Researcher: The target is a bacterial toxin of the RelE/ParE family, from a type II toxin-antitoxin system, and the binder is a nanobody.

Target sequence: MFSIEYYNEAVQRDILALPAPLLARYAGLTRRMTIDGPNLAEPHTKAFGDGLFELRLKATNGIARVFYCTLVGRRIVMLHGSVKKTQTTPVRHRRLAEIRMRNVKKC

Starting nanobody: EVQLVESGGGLVQAGGSLGLSCSASGLISSLPLMGWYRQAPGKQREFVARILLGGITLYADTVKGRFTISRDNAKNTVYLQMNSLKPEDTAVYYCSSYNDDGTQYWGQGTLVTVSS

Modelled complex:
């Protein structure tokens, strides 16, 4: 069974601040990840390689993305979550997640 | 079709404690998000607390430190322990949940009255 961790308290706070329908999707899909593993495949997850993934949340009130990575020992670490309210470039959000993934893997 | 039934409401003195429970029944697969809301007379319904299927909790600032939400997944039941109650906590408390298909369900509410 996989475990869910958060990069830090701010990441957890930001994800838990998602609007309720998106948060319900997050809770359901992350439960599936603990049972079935971190890659739920399209359309729910996208794998980027090197253990970096993106969880894709869609509900009636919007869309959200949560980047996460996998570590040895069946560990999933949530790195960055955002609501698609701005059309900021994917590079900014992915770059932040990649930096955090490197930091988590050093330990 | 999910049905939510609250219980535990009543009259309590300020500074007292009260426990609410909410049982879900019907056609249930999983309930990824369960929570409590409240509505005082003449006011809009407001968020109180929620708990994810994995056990993570979130509270409104007005109740943090005084209220504790928990759930029993085997019984599809969510609980709200309310301590250090104040007259401003007086409201009808509603249970809410989301099913796996994203449908939101509401209970009919239970009245909590906190007297000074």
């Amino acid at each position: 069974m996989f475990s869910i961790e958060y990069y830090n308290e701010a990441v957890q706070r930001d994800i838990l601040a998602l609007p309720a329908p998106l948060l319900a999707r997050y809770a359901g899909l992350t439960r599936r990840m603990t049972i079935d593993g971190p890659n739920l495949a399209e359309p729910h997850t996208k794998a980027f390689g090197d253990g970096l993934f993106e969880l894709r949340l869609k509900a009636t009130n919007g869309i959200a993305r949560v980047f996460y990575c996998t570590l040895v020992g069946r560990r999933i670490v949530m790195l960055h979550g955002s609501v698609k309210k701005t059309q900021t470039t994917p590079v900014r959000h992915r770059r932040l997640a990649e930096i955090r993934m490197r930091n988590v893997k050093k330990c | 079709e999910v049905q939510l039934v609250e219980s535990g409401g009543g009259l309590v003195q300020a500074g007292g404690s009260l426990g609410l429970s909410c049982s879900a029944s019907g056609l249930i697969s999983s309930l990824p998000l369960m929570g409590w809301y409240r509505q005082a007379p003449g006011k809009q319904r407001e968020f109180v607390a929620r708990i994810l299927l994995g056990g993570i909790t979130l509270y409104a600032d007005t109740v943090k430190g005084r209220f504790t939400i928990s759930r029993d997944n085997a019984k599809n039941t969510v609980y709200l322990q309310m301590n250090s109650l104040k007259p401003e906590d007086t409201a009808v408390y509603y249970c809410s949940s989301y099913n796996d298909d994203g449908t939101q369900y509401w209970g009919q509410g239970t009245l909590v009255t906190v007297s000074s």

Where is the site?

Modeller: It is a mostly helical surface spanning the target's Q12 to R31, plus Y6 on a strand. Numbering runs sequentially along each chain, without an antibody scheme. Every structure and binding effect we discuss is computed, and none is measured.

Researcher: The first trial is L58->Y in the binder's CDR2, where leucine rests against the target's L16. What happens?

Modeller: Predicted affinity is much lower than for the starting design, our incumbent. The complex has no reliable pose, so I can only suggest that tyrosine's ring is too bulky here.

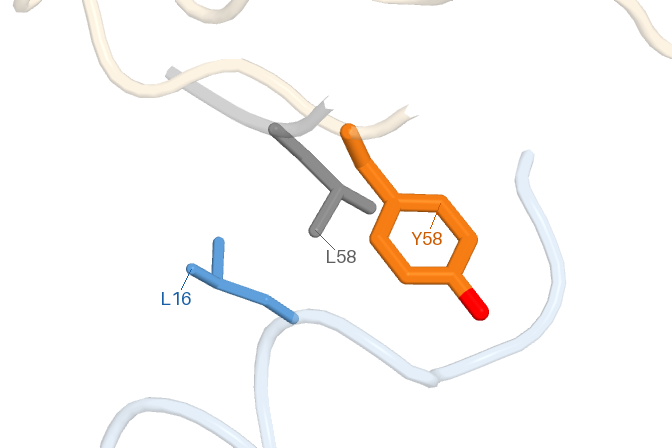
L58->Y beside the target's L16, with the old side chain gray, the new one orange and target residues blue. The close-ups each come from a single predicted structure, whose polar contacts are dashed; the text counts only contacts that most of the models share.

Researcher: What about L52->I? That CDR2 leucine lies against the target's L16, L23, Y26 and A27.

Modeller: Predicted affinity is far higher, and this becomes the incumbent. Isoleucine keeps the same partners, while the binder's R50 gains hydrogen bonds to the backbone of the target's L16 and L18 and contact with its L23. Branching nearer the backbone may fit this hydrophobic patch better and let R50 settle.

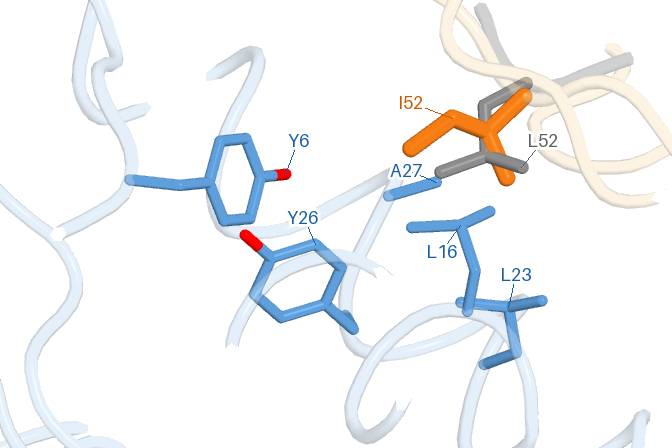
L52->I with the target's Y6, L16, L23, Y26 and A27.

Researcher: With I52 in place, the binder's L58 touches the target's L16 and A17. How does L58->Y fare on this background?

Modeller: It gives much lower predicted affinity than the incumbent. Tyrosine reaches the same residues, so the contacts alone don't explain the drop. Its flat ring may fit them less well.

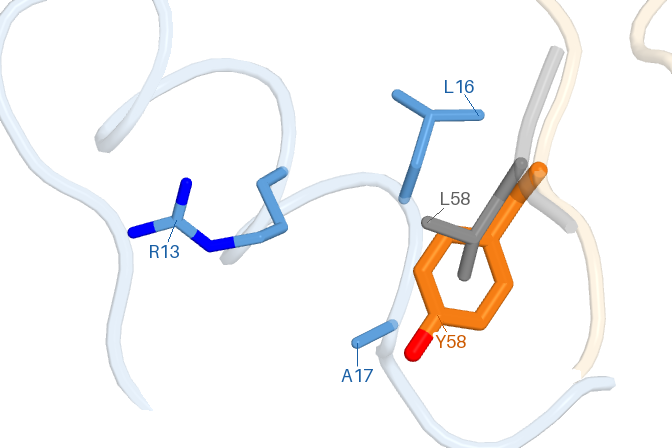
L58->Y with the target's R13, L16 and A17.

Researcher: In CDR1, the binder's L33 sits against the target's A20, L23 and A24. What does L33->F do?

Modeller: Predicted affinity is far lower, with no dependable placement of the binder. Small alanines let a partner approach the helix closely, which probably leaves little room for a phenyl ring.

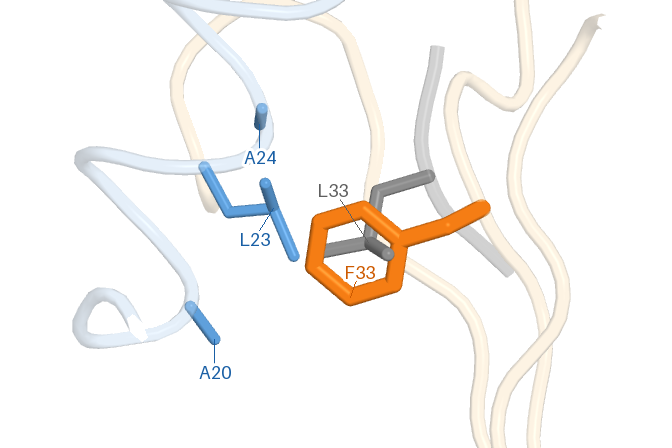
L33->F with the target's A20, L23 and A24.

Researcher: And L33->N, replacing that leucine against the same patch?

Modeller: Here too predicted affinity is much lower, and the pose is uncertain. Asparagine is near leucine's size, but its amide needs hydrogen-bond partners that these nonpolar side chains cannot supply, a likely cost.

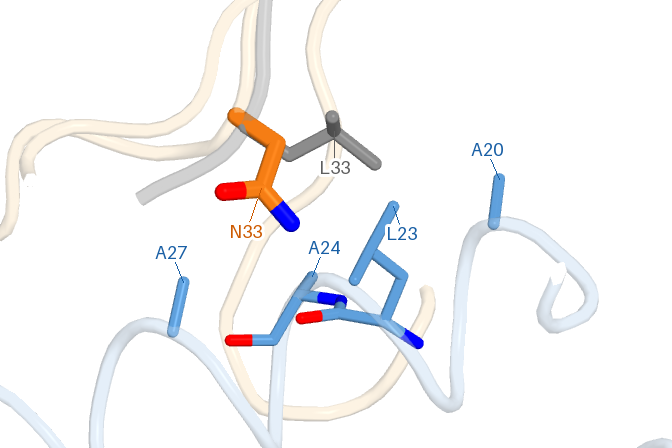
L33->N laid onto the earlier design's pose, with the target's A20, L23, A24 and A27.

Researcher: The binder's R50, in CDR2, hydrogen-bonds to the backbone of the target's L16 and L18 and touches its L23. What comes of R50->W?

Modeller: The result is far lower predicted affinity. Tryptophan meets the target's A20 instead, and the hydrogen bonds vanish. The binder's I52 also loses the target's L16 and Y26, and its I56 loses the target's Q12. Arginine's long, hydrogen-donating side chain seems to anchor the whole loop.

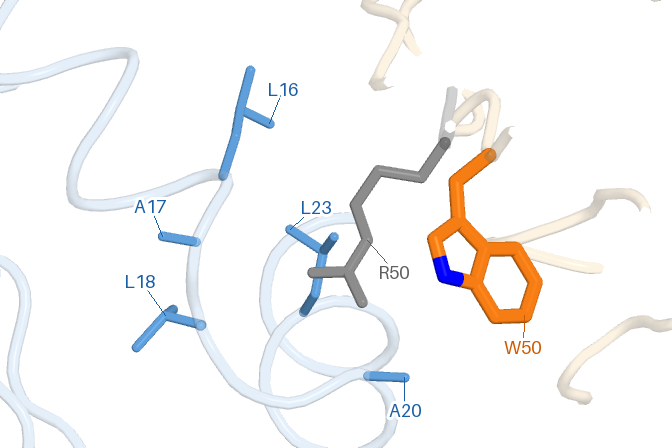
R50->W with the target's L16, A17, L18, A20 and L23.

Researcher: Suppose the binder's L58, against the target's L16 and A17, takes the mutation L58->D?

Modeller: Predicted affinity is much lower. Aspartate only grazes the target's L16, while the binder's I52 and I56 lose the target's L16 and Q12, respectively. A short, charged side chain probably cannot cover this nonpolar spot, and its neighbours loosen too.

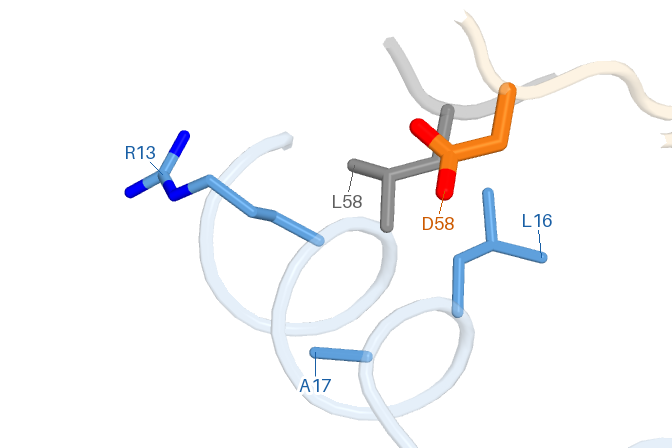
L58->D with the target's R13, L16 and A17.

Researcher: The binder's P32, in CDR1, contacts the target's A24 and A27. How does P32->N compare?

Modeller: Its predicted affinity is far lower than the incumbent's, and no trustworthy arrangement emerges. Proline both restrains the loop and offers a compact nonpolar surface, and asparagine may be giving up both benefits.

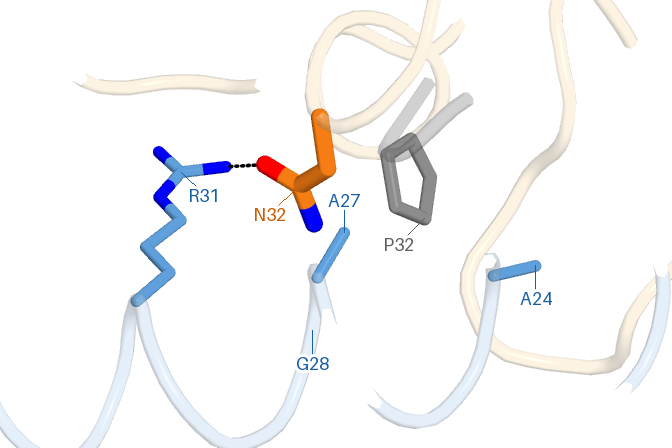
P32->N with the target's A24, A27, G28 and R31.

Researcher: What about L33->V, at the binder's leucine that meets the target's A20, L23 and A24?

Modeller: Predicted affinity is lower. Valine keeps L23 and A24 but misses A20. The binder's P32 loses the target's A27, and Y98 in CDR3 loses the target's P21 and A24. Meanwhile the binder's T57 gains a backbone hydrogen bond to the target's Q12, and its L58 reaches the target's R13. The shorter side chain may let the binder tilt toward CDR2, at a net cost.

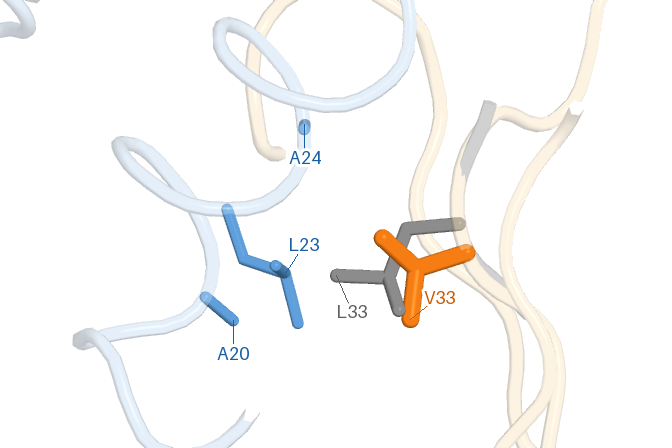
L33->V with the target's A20, L23 and A24.

Researcher: Take P32->S, where the binder's proline touches the target's A24 and A27. Does that change things?

Modeller: It leaves predicted affinity much lower and the binding geometry unresolved. Serine is small enough to fit, so the missing rigidity or nonpolar surface is a likelier cause than crowding.

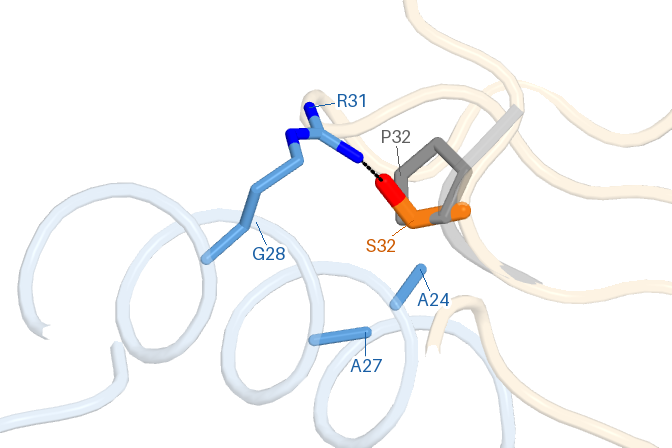
P32->S with the target's A24, A27, G28 and R31.

Researcher: The binder's G54, in CDR2, has no lasting contact with the target. What does G54->S give?

Modeller: Higher predicted affinity, so it joins I52 in the incumbent. Serine makes no consistent contact either, leaving the gain unexplained by the interface. It might restrict the loop's flexibility in a useful way.

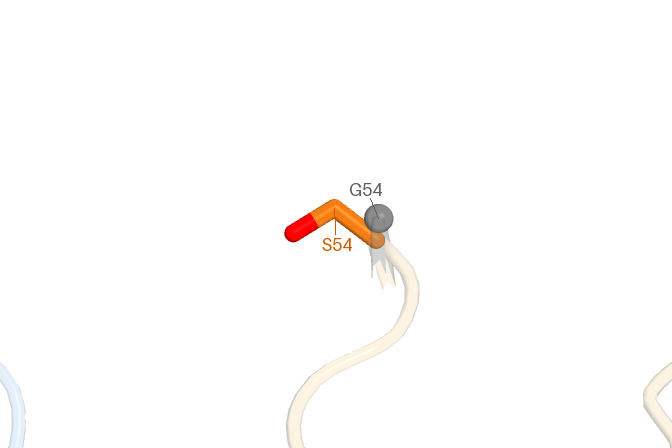
G54->S, with no target residue near enough to be drawn.

Researcher: The binder's I52 rests on the target's L16, L23, Y26 and A27. And with I52->V?

Modeller: Predicted affinity is far lower, and the binder's position becomes doubtful. Valine branches like isoleucine but is a carbon shorter. Given leucine's result, this patch seems to need both isoleucine's shape and its reach.

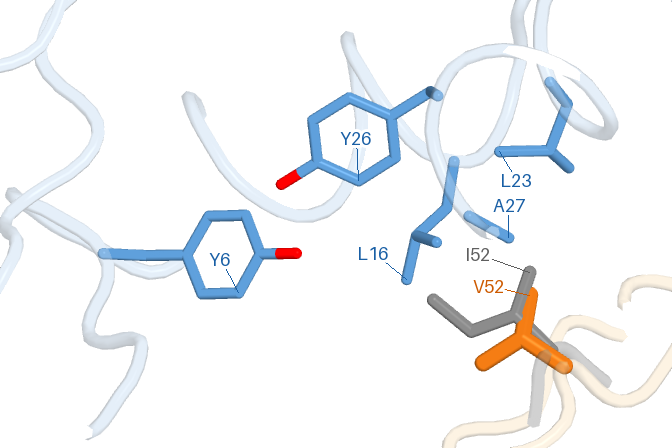
I52->V with the target's Y6, L16, L23, Y26 and A27.

Researcher: How about L58->F, replacing the binder's leucine beside the target's L16 and A17?

Modeller: Much lower predicted affinity follows, without a credible pose. Phenylalanine lacks tyrosine's hydroxyl and still fares badly, which points to the ring itself as a poor fit.

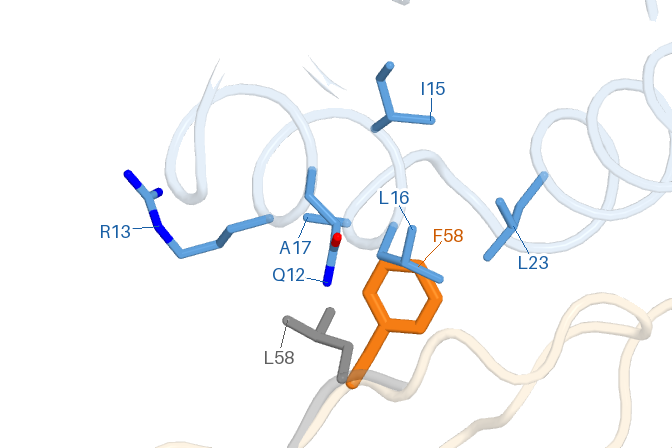
L58->F laid onto the earlier design's pose, with the target's Q12, R13, I15, L16, A17 and L23.

Researcher: In CDR3, the binder's D100 just brushes the target's R25. What is the effect of D100->G?

Modeller: Predicted affinity is lower. Glycine stays in marginal contact with R25, so the contacts say little about why. Losing a negative charge near that arginine, or loosening the loop, could contribute.

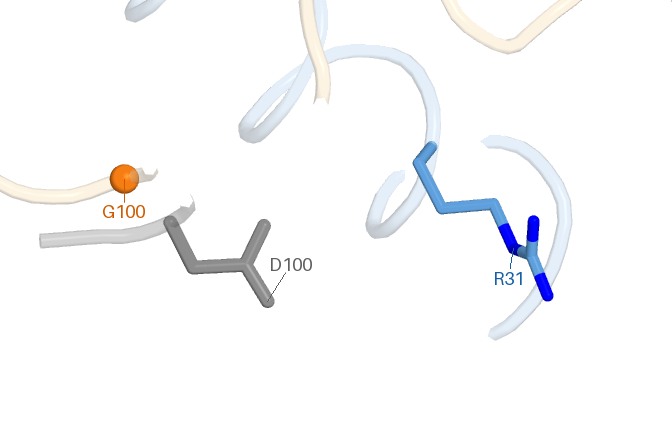
D100->G with the target's R31.

Researcher: In this incumbent, the binder's P32 touches the target's A27. What happens with P32->I?

Modeller: Predicted affinity comes out much lower, with no settled pose. Isoleucine is nonpolar, so that property alone appears insufficient. Proline's compact shape or its hold on the backbone probably matters.

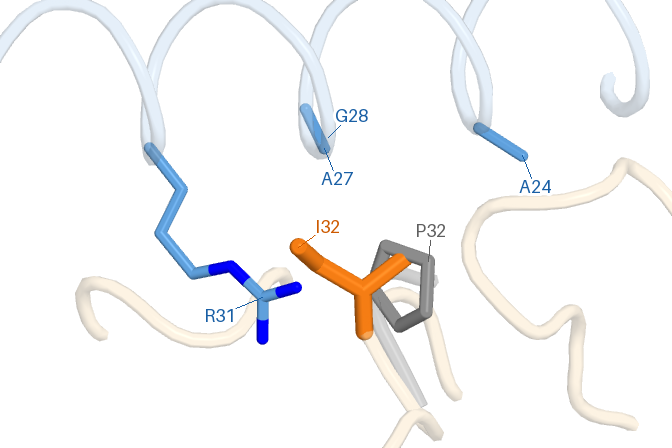
P32->I with the target's A24, A27, G28 and R31.

Researcher: And P32->W, at the same proline against the target's A27?

Modeller: For that mutation predicted affinity is far lower, and the complex cannot be placed with confidence. Tryptophan removes proline's restraint and likely crowds the helix as well.

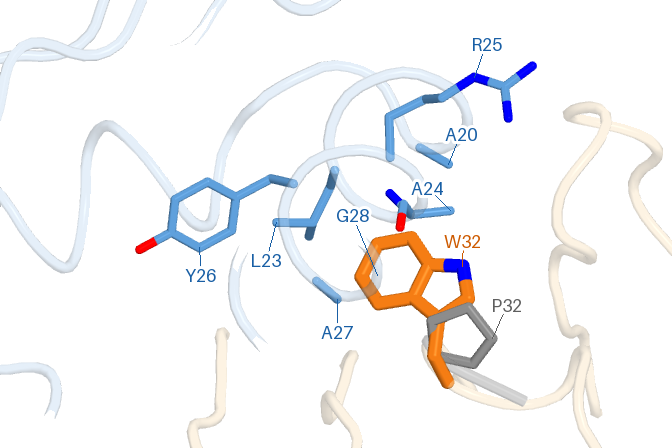
P32->W laid onto the earlier design's pose, with the target's A20 and L23 through G28.

Researcher: Consider L58->K, where the binder's leucine lies on the target's L16 and A17. How does it do?

Modeller: Predicted affinity is much lower, and the pose is unreliable. Lysine brings a charge to a nonpolar spot, as aspartate does. Together with the aromatic variants, this suggests a need for a medium-sized aliphatic side chain.

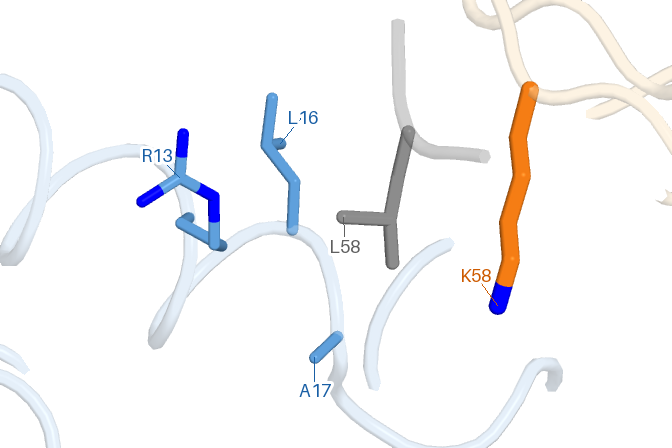
L58->K with the target's R13, L16 and A17.

Researcher: The binder's I56, in CDR2, contacts the target's Q12 and L16. What does I56->L do?

Modeller: Predicted affinity is higher, and the mutation enters the incumbent. Leucine keeps those contacts and adds the target's Y6. Branching farther from the backbone probably puts a methyl group within reach of that ring.

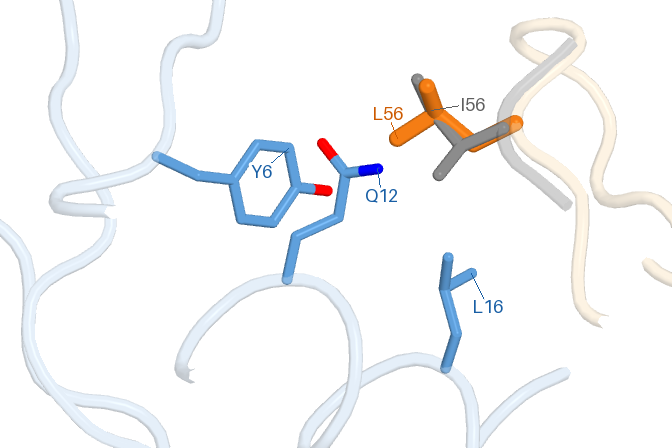
I56->L with the target's Y6, Q12 and L16.

Researcher: Which design is best overall?

Modeller: The one carrying L52->I, G54->S and I56->L, all in CDR2. Its predicted affinity is far higher than the starting design's, and its modelled interface is confident.

Final nanobody: EVQLVESGGGLVQAGGSLGLSCSASGLISSLPLMGWYRQAPGKQREFVARIILSGLTLYADTVKGRFTISRDNAKNTVYLQMNSLKPEDTAVYYCSSYNDDGTQYWGQGTLVTVSS

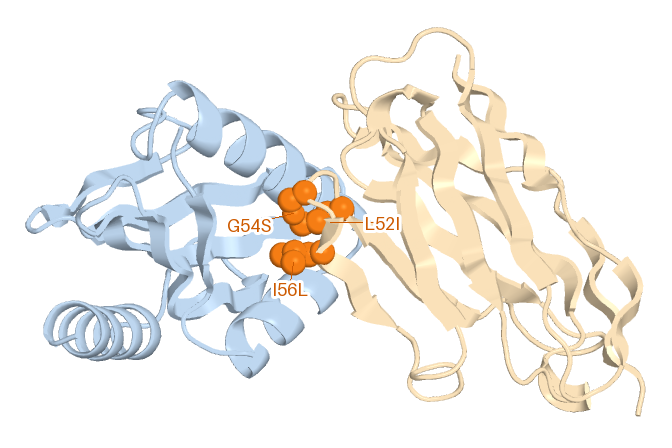
The whole final complex, with the target pale blue, the binder pale orange and side chains that differ from the start as orange spheres.

Researcher: So what does this target want from a binder?

Modeller: The predictions favor closely fitted nonpolar side chains along its helical surface. In the binder's CDR1, that means proline at 32 against the target's A24, A27 and G28, and leucine at 33 against its A20, L23 and A24. In CDR2, they favor isoleucine at 52 on the target's L16, L23 and A27, leucine at 56 on its Y6, Q12 and L16, and leucine at 58 on its L16 and A17. The binder's R50 supplies the polar anchor, hydrogen-bonding to the backbone of the target's L16 and L18.

Serine is preferred to glycine at binder position 54, as is aspartate at 100, though contacts explain neither. The binder's L53 meets the target's R31, and its Y98 meets the target's A20, P21 and A24, but neither is varied here.

The predictions argue against replacing the binder's P32, putting aromatic rings at 33, 50 or 58, placing an amide at 33 or a charge at 58, and shortening 33 or 52 to valine. Exact shape appears to count as much as hydrophobicity, since isoleucine is favored over leucine at 52 and the reverse holds at 56.